# Side-chain replacements in a minibinder against a C-type lysozyme inhibitor domain

## The starting interface

The starting design is an 81-residue helical minibinder that sits against loops of a C-type lysozyme inhibitor domain-containing protein from Phyllobacteriaceae.

Target sequence: MIVSFTYSAFATSIGVGNPYPVSNYKCEDGTRLAVRLLGDRASVSVNDAAEVDLPSKGPEGTTYSNGQWTLTIVQGRLSWGVGRAVPSLCVGG

Starting binder sequence: SIDLSGMSAAERKRTLLELLPQLRSGPVDDESDRILTEVLRMARAEGLSAEARRFFREHPIAGVEELPPDQRRAYYEILAA

Here is the predicted structure of the unmutated complex.
């Protein structure tokens, strides 16, 4: 029961043996994000596009931005901002 | 950088309105701040543009409270019309 489901989710959601596993999110606006946290930056794929690096911003290490795209991750919740648009909330992990 | 000084009022309005999607979704930098300032000035000084009002109502921007007071006021006036 749980082992089969857990194994399937584990096999599809992260790279086993990868120190920077990918977390997948689905946002309220329909955007899909694949996020890797690399310490000083986040690597993000938007809707399966090529990865883009977002430098860490601020002292907390919870916000990443390249000036156009901004993501904030707090307690497993992700806020996704594009430019000046109101950020979209995303779920997953 | 976009030079608006050589344009007629109609050309300036059209150019600024065409930039609204990029202004909203593009990089937030000094040039985009300058363009936002001109859009808000245009909407306030030349009367409320139906196109700008419709755009901001359908696509609200974040960070309005951090705008300079004159710009923040203009933004809310656009929405209230």
């Amino acid at each position: 029961m749980i082992v089969s489901f857990t194994y399937s989710a584990f096999a599809t959601s992260i790279g086993v043996g990868n120190p920077y596993p990918v977390s997948n999110y689905k946002c309220e606006d329909g955007t899909r994000l694949a996020v890797r946290l690399l310490g000083d930056r986040a690597s993000v794929s938007v809707n399966d596009a090529a990865e883009v690096d977002l430098p860490s911003k601020g002292p907390e290490g919870t916000t990443y931005s390249n000036g156009q795209w901004t993501l904030t991750i707090v307690q497993g919740r992700l806020s996704w901002g594009v430019g000046r648009a109101v950020p979209s909330l995303c779920v997953g992990g | 950088s976009i030079d608006l000084s050589g344009m007629s009022a109609a050309e300036r309005k059209r150019t600024l309105l065409e930039l609204l999607p990029q202004l909203r979704s593009g990089p937030v930098d000094d040039e985009s701040d300058r363009i936002l300032t001109e859009v808000l000035r245009m909407a306030r000084a030349e009367g409320l543009s139906a196109e700008a009002r419709r755009f901001f109502r359908e696509h609200p921007i974040a960070g309005v409270e951090e705008l300079p007071p004159d710009q923040r006021r203009a933004y809310y006036e656009i929405l209230a019309a």

The binder surrounds target R84. From binder helix 2, D33 forms a salt bridge with this arginine, S32 hydrogen-bonds to it and L36 lies against it. Binder R24, in helix 1, and A62, in a later loop, make backbone hydrogen bonds with its main chain, while I61 rests alongside. R24 also touches target A85. Binder S25 and P27 meet target Q68, and binder V28 pairs its backbone with target G67 while leaning on G83 and R84.

All structures and binding effects described here are computed rather than measured. Each mutant is built from and compared with the reference, the best design up to that point.

## Helix 1 and its neighbours around target R84

R24→V + V28→S lowers predicted affinity. In the reference, binder R24 touches target A85, and V28 covers target G83 and R84. The mutant cannot be placed reliably, so its contacts are unknown. A β-branched valine may suit helix 1 poorly, and serine offers less nonpolar surface than the valine it replaces, but these effects cannot be separated.

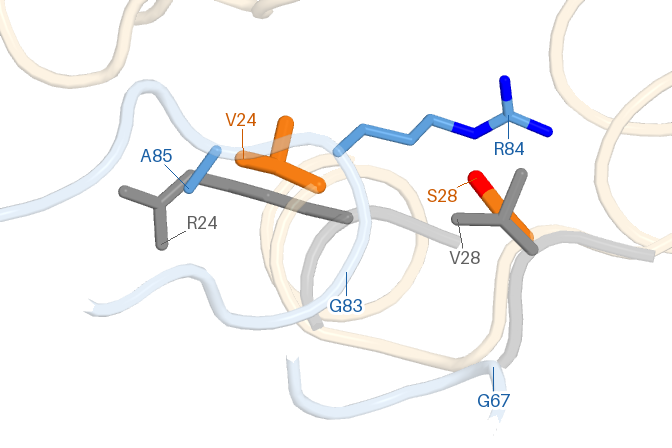
R24→V + V28→S near target G67, G83, R84 and A85, with old side chains in gray, new ones in orange and target residues in blue. Each close-up shows one of several predicted models, with close polar atoms joined by dashes; only those that persist from model to model count as bonds in the text.

With R24→L + P60→V, predicted affinity is lower. Binder P60 originally grazes target R84, A85 and V86, and no dependable binding mode emerges for the mutant. Removing the proline may loosen the loop that presents A62 to the target, or leucine may substitute poorly for R24 beside target A85.

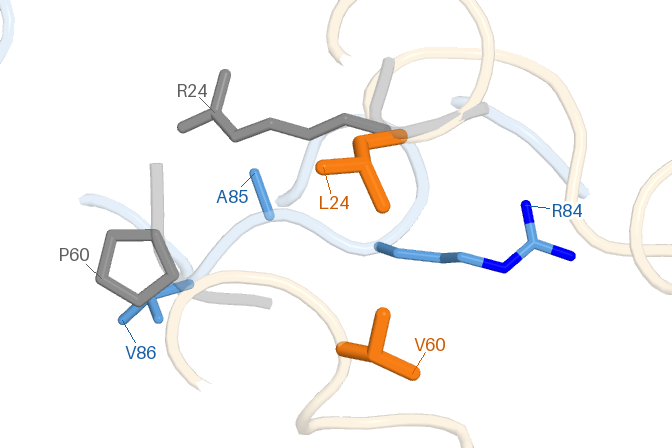
R24→L + P60→V with target R84, A85 and V86.

L23→F + Y76→L gives much lower predicted affinity. Binder L23 in helix 1 only brushes target R84, and Y76 in helix 4 has no persistent target contact. These contacts do not explain the loss, and the mutant's placement is uncertain. Disturbed packing within the binder is one possibility.

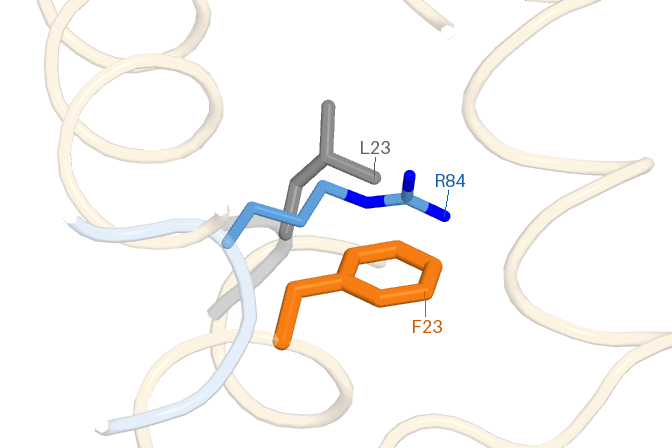
L23→F beside target R84, with the mutant overlaid on the reference pose.

For S25→N + D33→L, predicted affinity is far lower. The reference has a backbone hydrogen bond between binder S25 and target Q68, and a salt bridge between binder D33 and target R84. The mutant has no well-defined pose. Leucine cannot pair with a positive charge, which makes it the likelier cause, although this mutant does not isolate it.

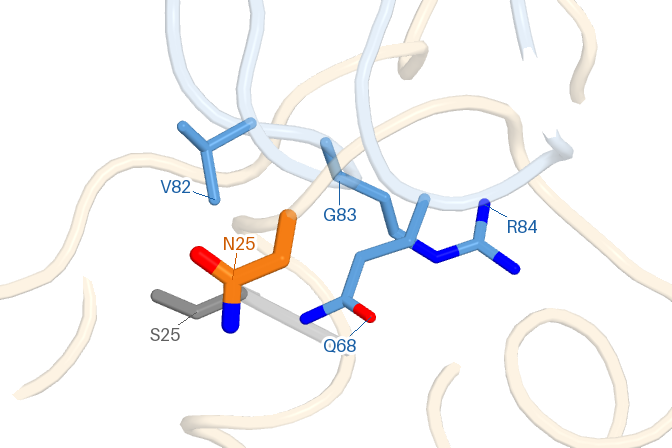
S25→N superimposed on the reference pose, with target Q68, V82, G83 and R84.

L23→D + P60→M sharply lowers predicted affinity. Both binder residues make only marginal contact in the reference, and the mutant's position is unresolved. A charge in place of leucine could destabilize the packing of helix 1, while methionine lacks the ring with which proline restrains a loop.

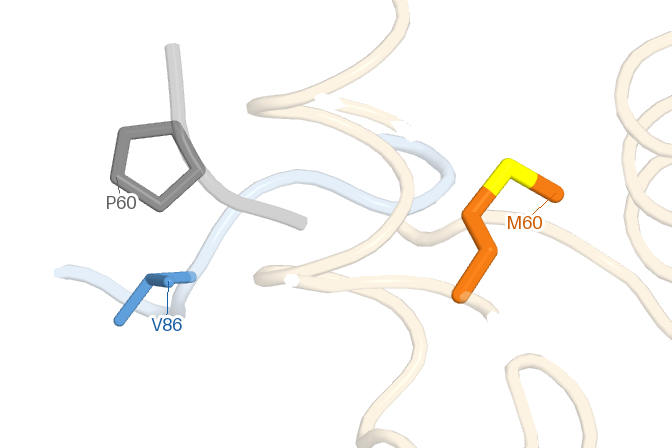
P60→M near target V86, overlaid on the reference pose.

The single replacement R24→F raises predicted affinity. Binder F24 keeps the backbone hydrogen bond with target R84 but not the contact with A85. Nearby, binder L23 gains a backbone hydrogen bond to target R84, A62 meets target V86, and I61 loses contact with R84. Removing a positive charge near the target arginine may help, as may the shift in seating. F24 is carried forward in the new reference.

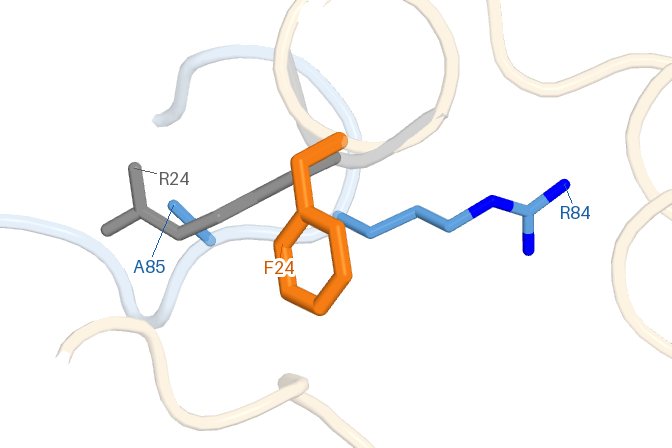
R24→F with target R84 and A85.

## The junction of helices 1 and 2

P27→V + V28→I leaves predicted affinity much lower. In the reference, these binder loop residues span both target loops, with P27 against Q68 and V28 against G67, G83 and R84. No reliable complex is obtained for the mutant. Since both positions stay nonpolar, the loss suggests that loop rigidity or exact side-chain shape matters here.

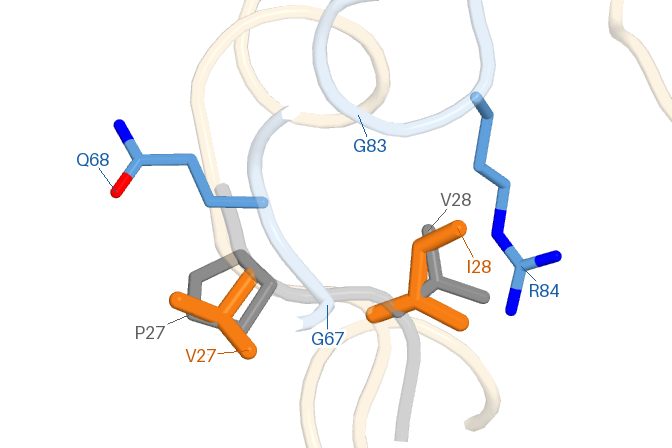
P27→V + V28→I with target G67, Q68, G83 and R84.

With S25→N + D30→E, predicted affinity is much higher. Binder N25 retains the backbone hydrogen bond to target Q68 and now reaches V82, whereas position 30 in helix 2 has no lasting target contact before or after. Binder F24 settles against target R84, and P60 pairs its backbone with target V86, although S32 loses a backbone hydrogen bond to R84. The contacts point toward N25, but glutamate's greater helix propensity could also contribute. Both replacements enter the reference.

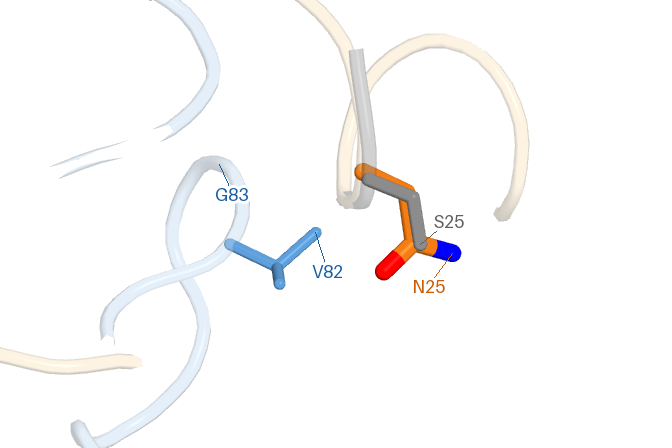
S25→N beside target V82 and G83.

G26→S results in far lower predicted affinity. Binder G26 only skims target G67, Q68, G83 and R84. Serine adds backbone and side-chain hydrogen bonds to R84, and binder P60 gains packing against target V86, so the contacts do not account for the loss. The loop may need a backbone conformation that glycine adopts more easily.

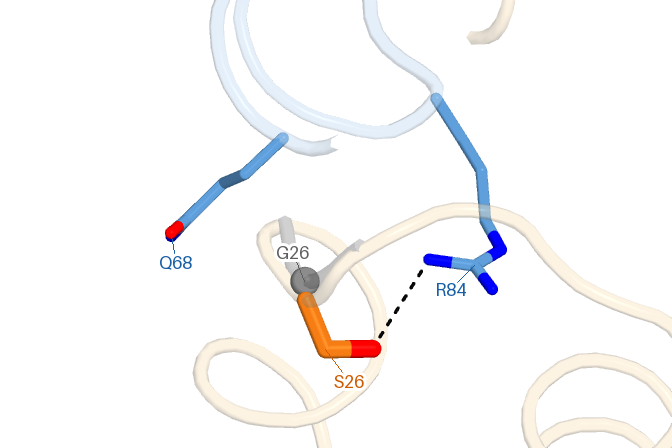
G26→S with target Q68 and R84.

Predicted affinity for F24→A + N25→F is much lower. In the current reference, the ring of binder F24 lies against target R84 and A85. Alanine makes backbone hydrogen bonds with both but gives up that packing. Binder F25 keeps the contacts with target Q68 and V82 and extends to A85. Loss of the ring at position 24 is the more plausible cause, though it is not tested alone.

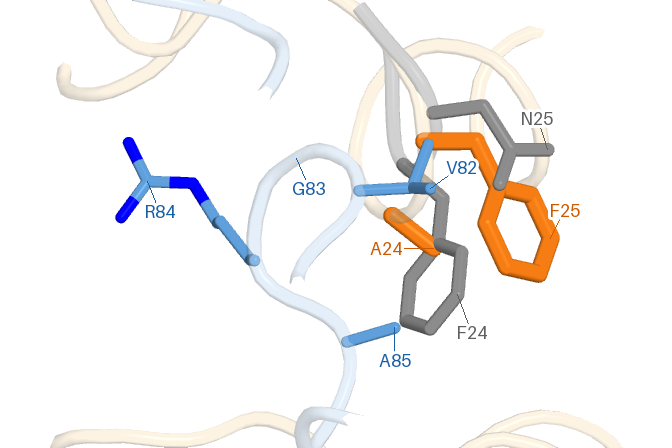
F24→A + N25→F with target V82, G83, R84 and A85.

## The contacts along target V82 to P87

N25→F + A62→D yields higher predicted affinity. Binder F25 again adds target A85 to its contacts with Q68 and V82. Binder D62 preserves the backbone hydrogen bond with target R84 and the contact with V86, and also reaches P87. Broader coverage of this largely nonpolar stretch may explain the gain, which cannot be assigned to either replacement alone. This mutant becomes the reference.

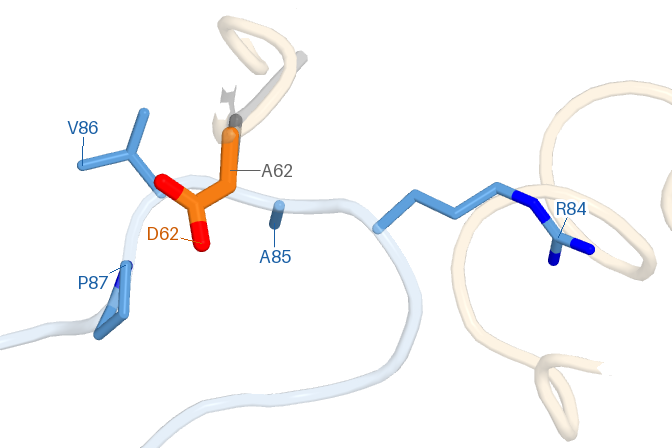
A62→D with target R84, A85, V86 and P87.

After D62→T, predicted affinity is lower. Threonine holds the backbone hydrogen bond with target R84 and still touches V86, but exchanges P87 for A85, while binder I61 returns to target R84. Reaching P87, or keeping a negative charge near the arginine, may be worth more than the added contacts.

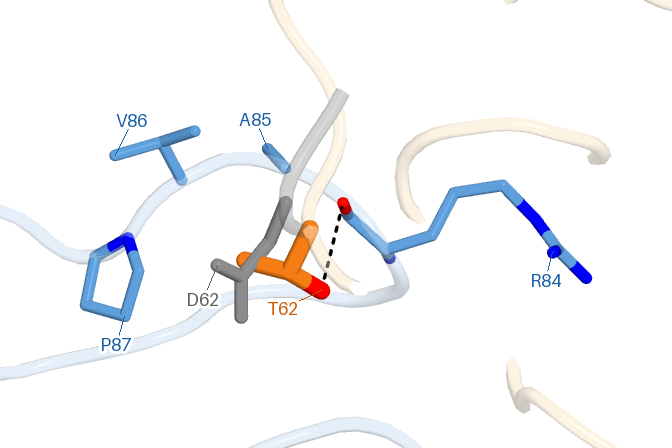
D62→T with target R84, A85, V86 and P87.

## Helix 2 and the loops around target R84

L36→F lowers predicted affinity. Both side chains rest against target R84 from binder helix 2. With phenylalanine, binder S32 regains a backbone hydrogen bond to R84, but F25 loses contact with target A85. The larger ring may nudge the binder out of its preferred seating.

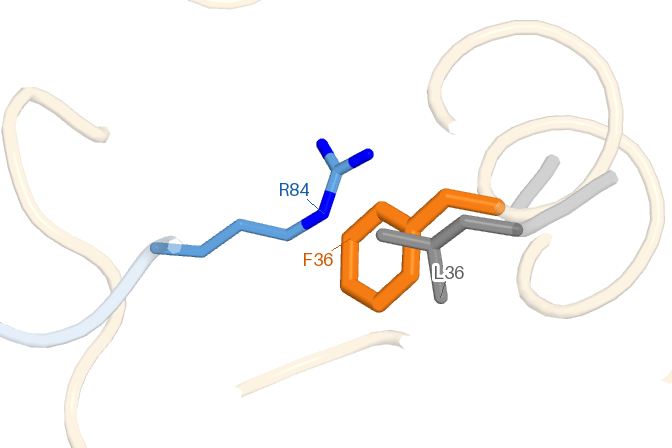
L36→F beside target R84.

For D33→N, predicted affinity is far lower. Binder D33 supplies the salt bridge to target R84, and the mutant cannot be positioned with confidence. Asparagine is nearly the same size as aspartate but neutral, so this single replacement strongly suggests that the charge itself is needed.

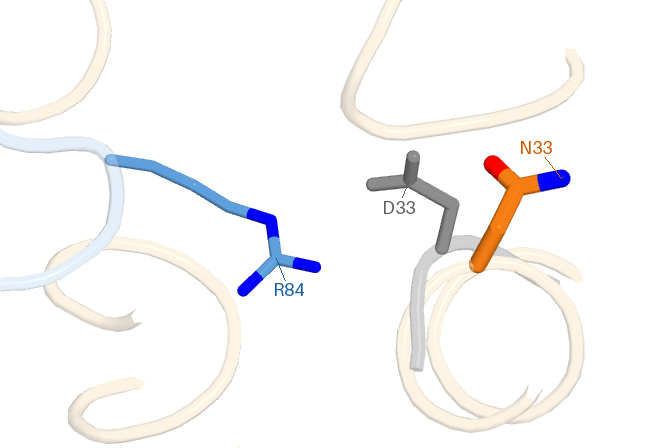
D33→N beside target R84, overlaid on the reference pose.

G26→R + D33→Q gives much lower predicted affinity. The mutant's contacts are undetermined, but glutamine cannot reproduce the salt bridge to target R84, and arginine brings bulk and a like charge to a binder loop that passes close by. Either could be responsible, given the single replacements at these positions.

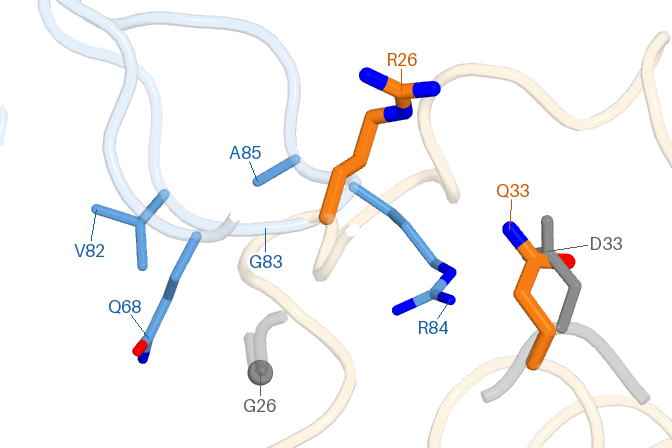
G26→R + D33→Q superimposed on the reference pose, with target Q68, V82, G83, R84 and A85.

With S32→W, predicted affinity drops steeply. Binder S32 hydrogen-bonds to target R84 in the reference, and no trustworthy pose is found for the mutant. Tryptophan removes the small hydroxyl group and probably crowds the space that the arginine occupies.

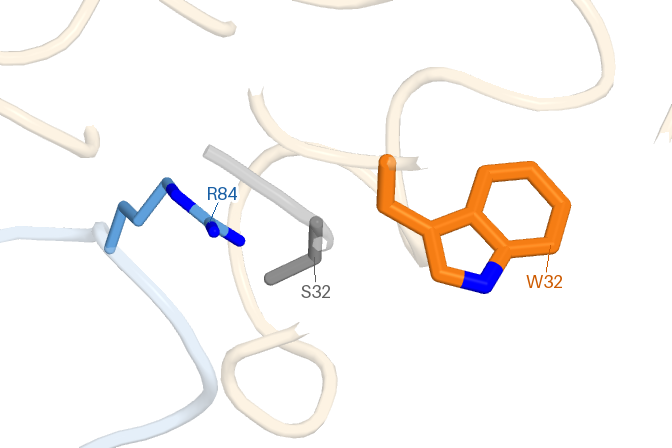
S32→W near target R84, overlaid on the reference pose.

Predicted affinity for F25→S + V28→D is far lower. In the reference, binder F25 covers target V82 and A85, and V28 covers target G83 and R84. The mutant's arrangement is uncertain. Both replacements remove nonpolar surface, and an aspartate may be costly to bury at position 28 even near an arginine.

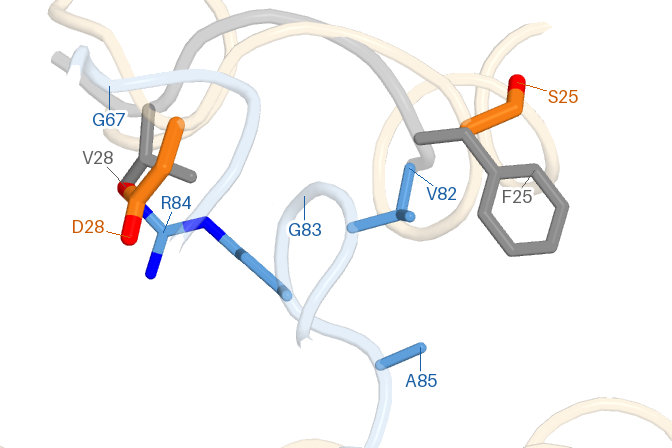
F25→S + V28→D with target G67, V82, G83, R84 and A85.

L36→F + G63→R greatly lowers predicted affinity. Binder L36 flanks target R84, loop residue G63 has no consistent target contact, and the mutant lacks a clear binding mode. Because L36→F alone costs less, G63→R probably adds to the loss, perhaps by restricting the loop or placing positive charge near target R84.

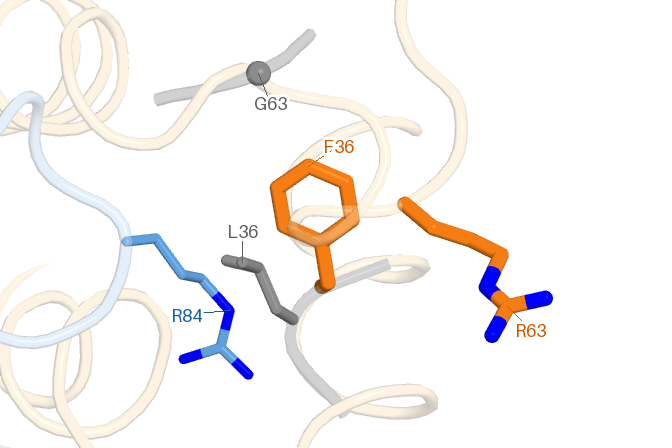
L36→F + G63→R superimposed on the reference pose, with target R84.

## The interface as a whole

The best design overall is the N25→F + A62→D mutant. It differs from the starting design by R24→F + S25→F + D30→E + A62→D, and its predicted affinity is much higher. Its interface is modelled with confidence.

Final binder sequence: SIDLSGMSAAERKRTLLELLPQLFFGPVDEESDRILTEVLRMARAEGLSAEARRFFREHPIDGVEELPPDQRRAYYEILAA

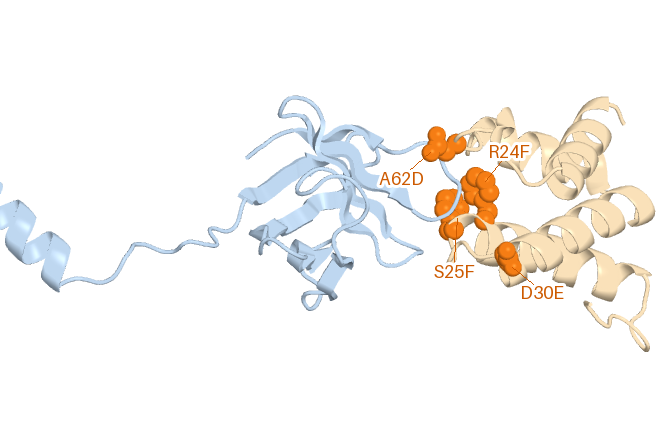
The final complex, with the target in pale blue, the binder in pale orange and the side chains that differ from the start as orange spheres.

The predictions favor a binder that encloses target R84. On helix 2, this means a negatively charged aspartate at 33, a small hydrogen-bonding serine at 32 and leucine rather than phenylalanine at 36. Backbone hydrogen bonds from binder positions 23, 24, 25, 28, 60 and 62 hold the target loops around this site.

On helix 1, the predictions favor phenylalanine at 24, against target R84 and A85, and a side chain at 25 that reaches target V82, although gains at 25 appear only alongside other replacements. At binder position 62, aspartate reaches target P87 and is preferred to threonine. The contribution of E30 is unresolved.

The clearest changes to avoid in the binder are neutralizing D33, adding bulk at 32 or 36, and giving G26 a side chain. Paired replacements also argue, less directly, for keeping L23, P27, V28, P60 and G63. As G26→S shows, extra hydrogen bonds to this target do not guarantee higher predicted affinity.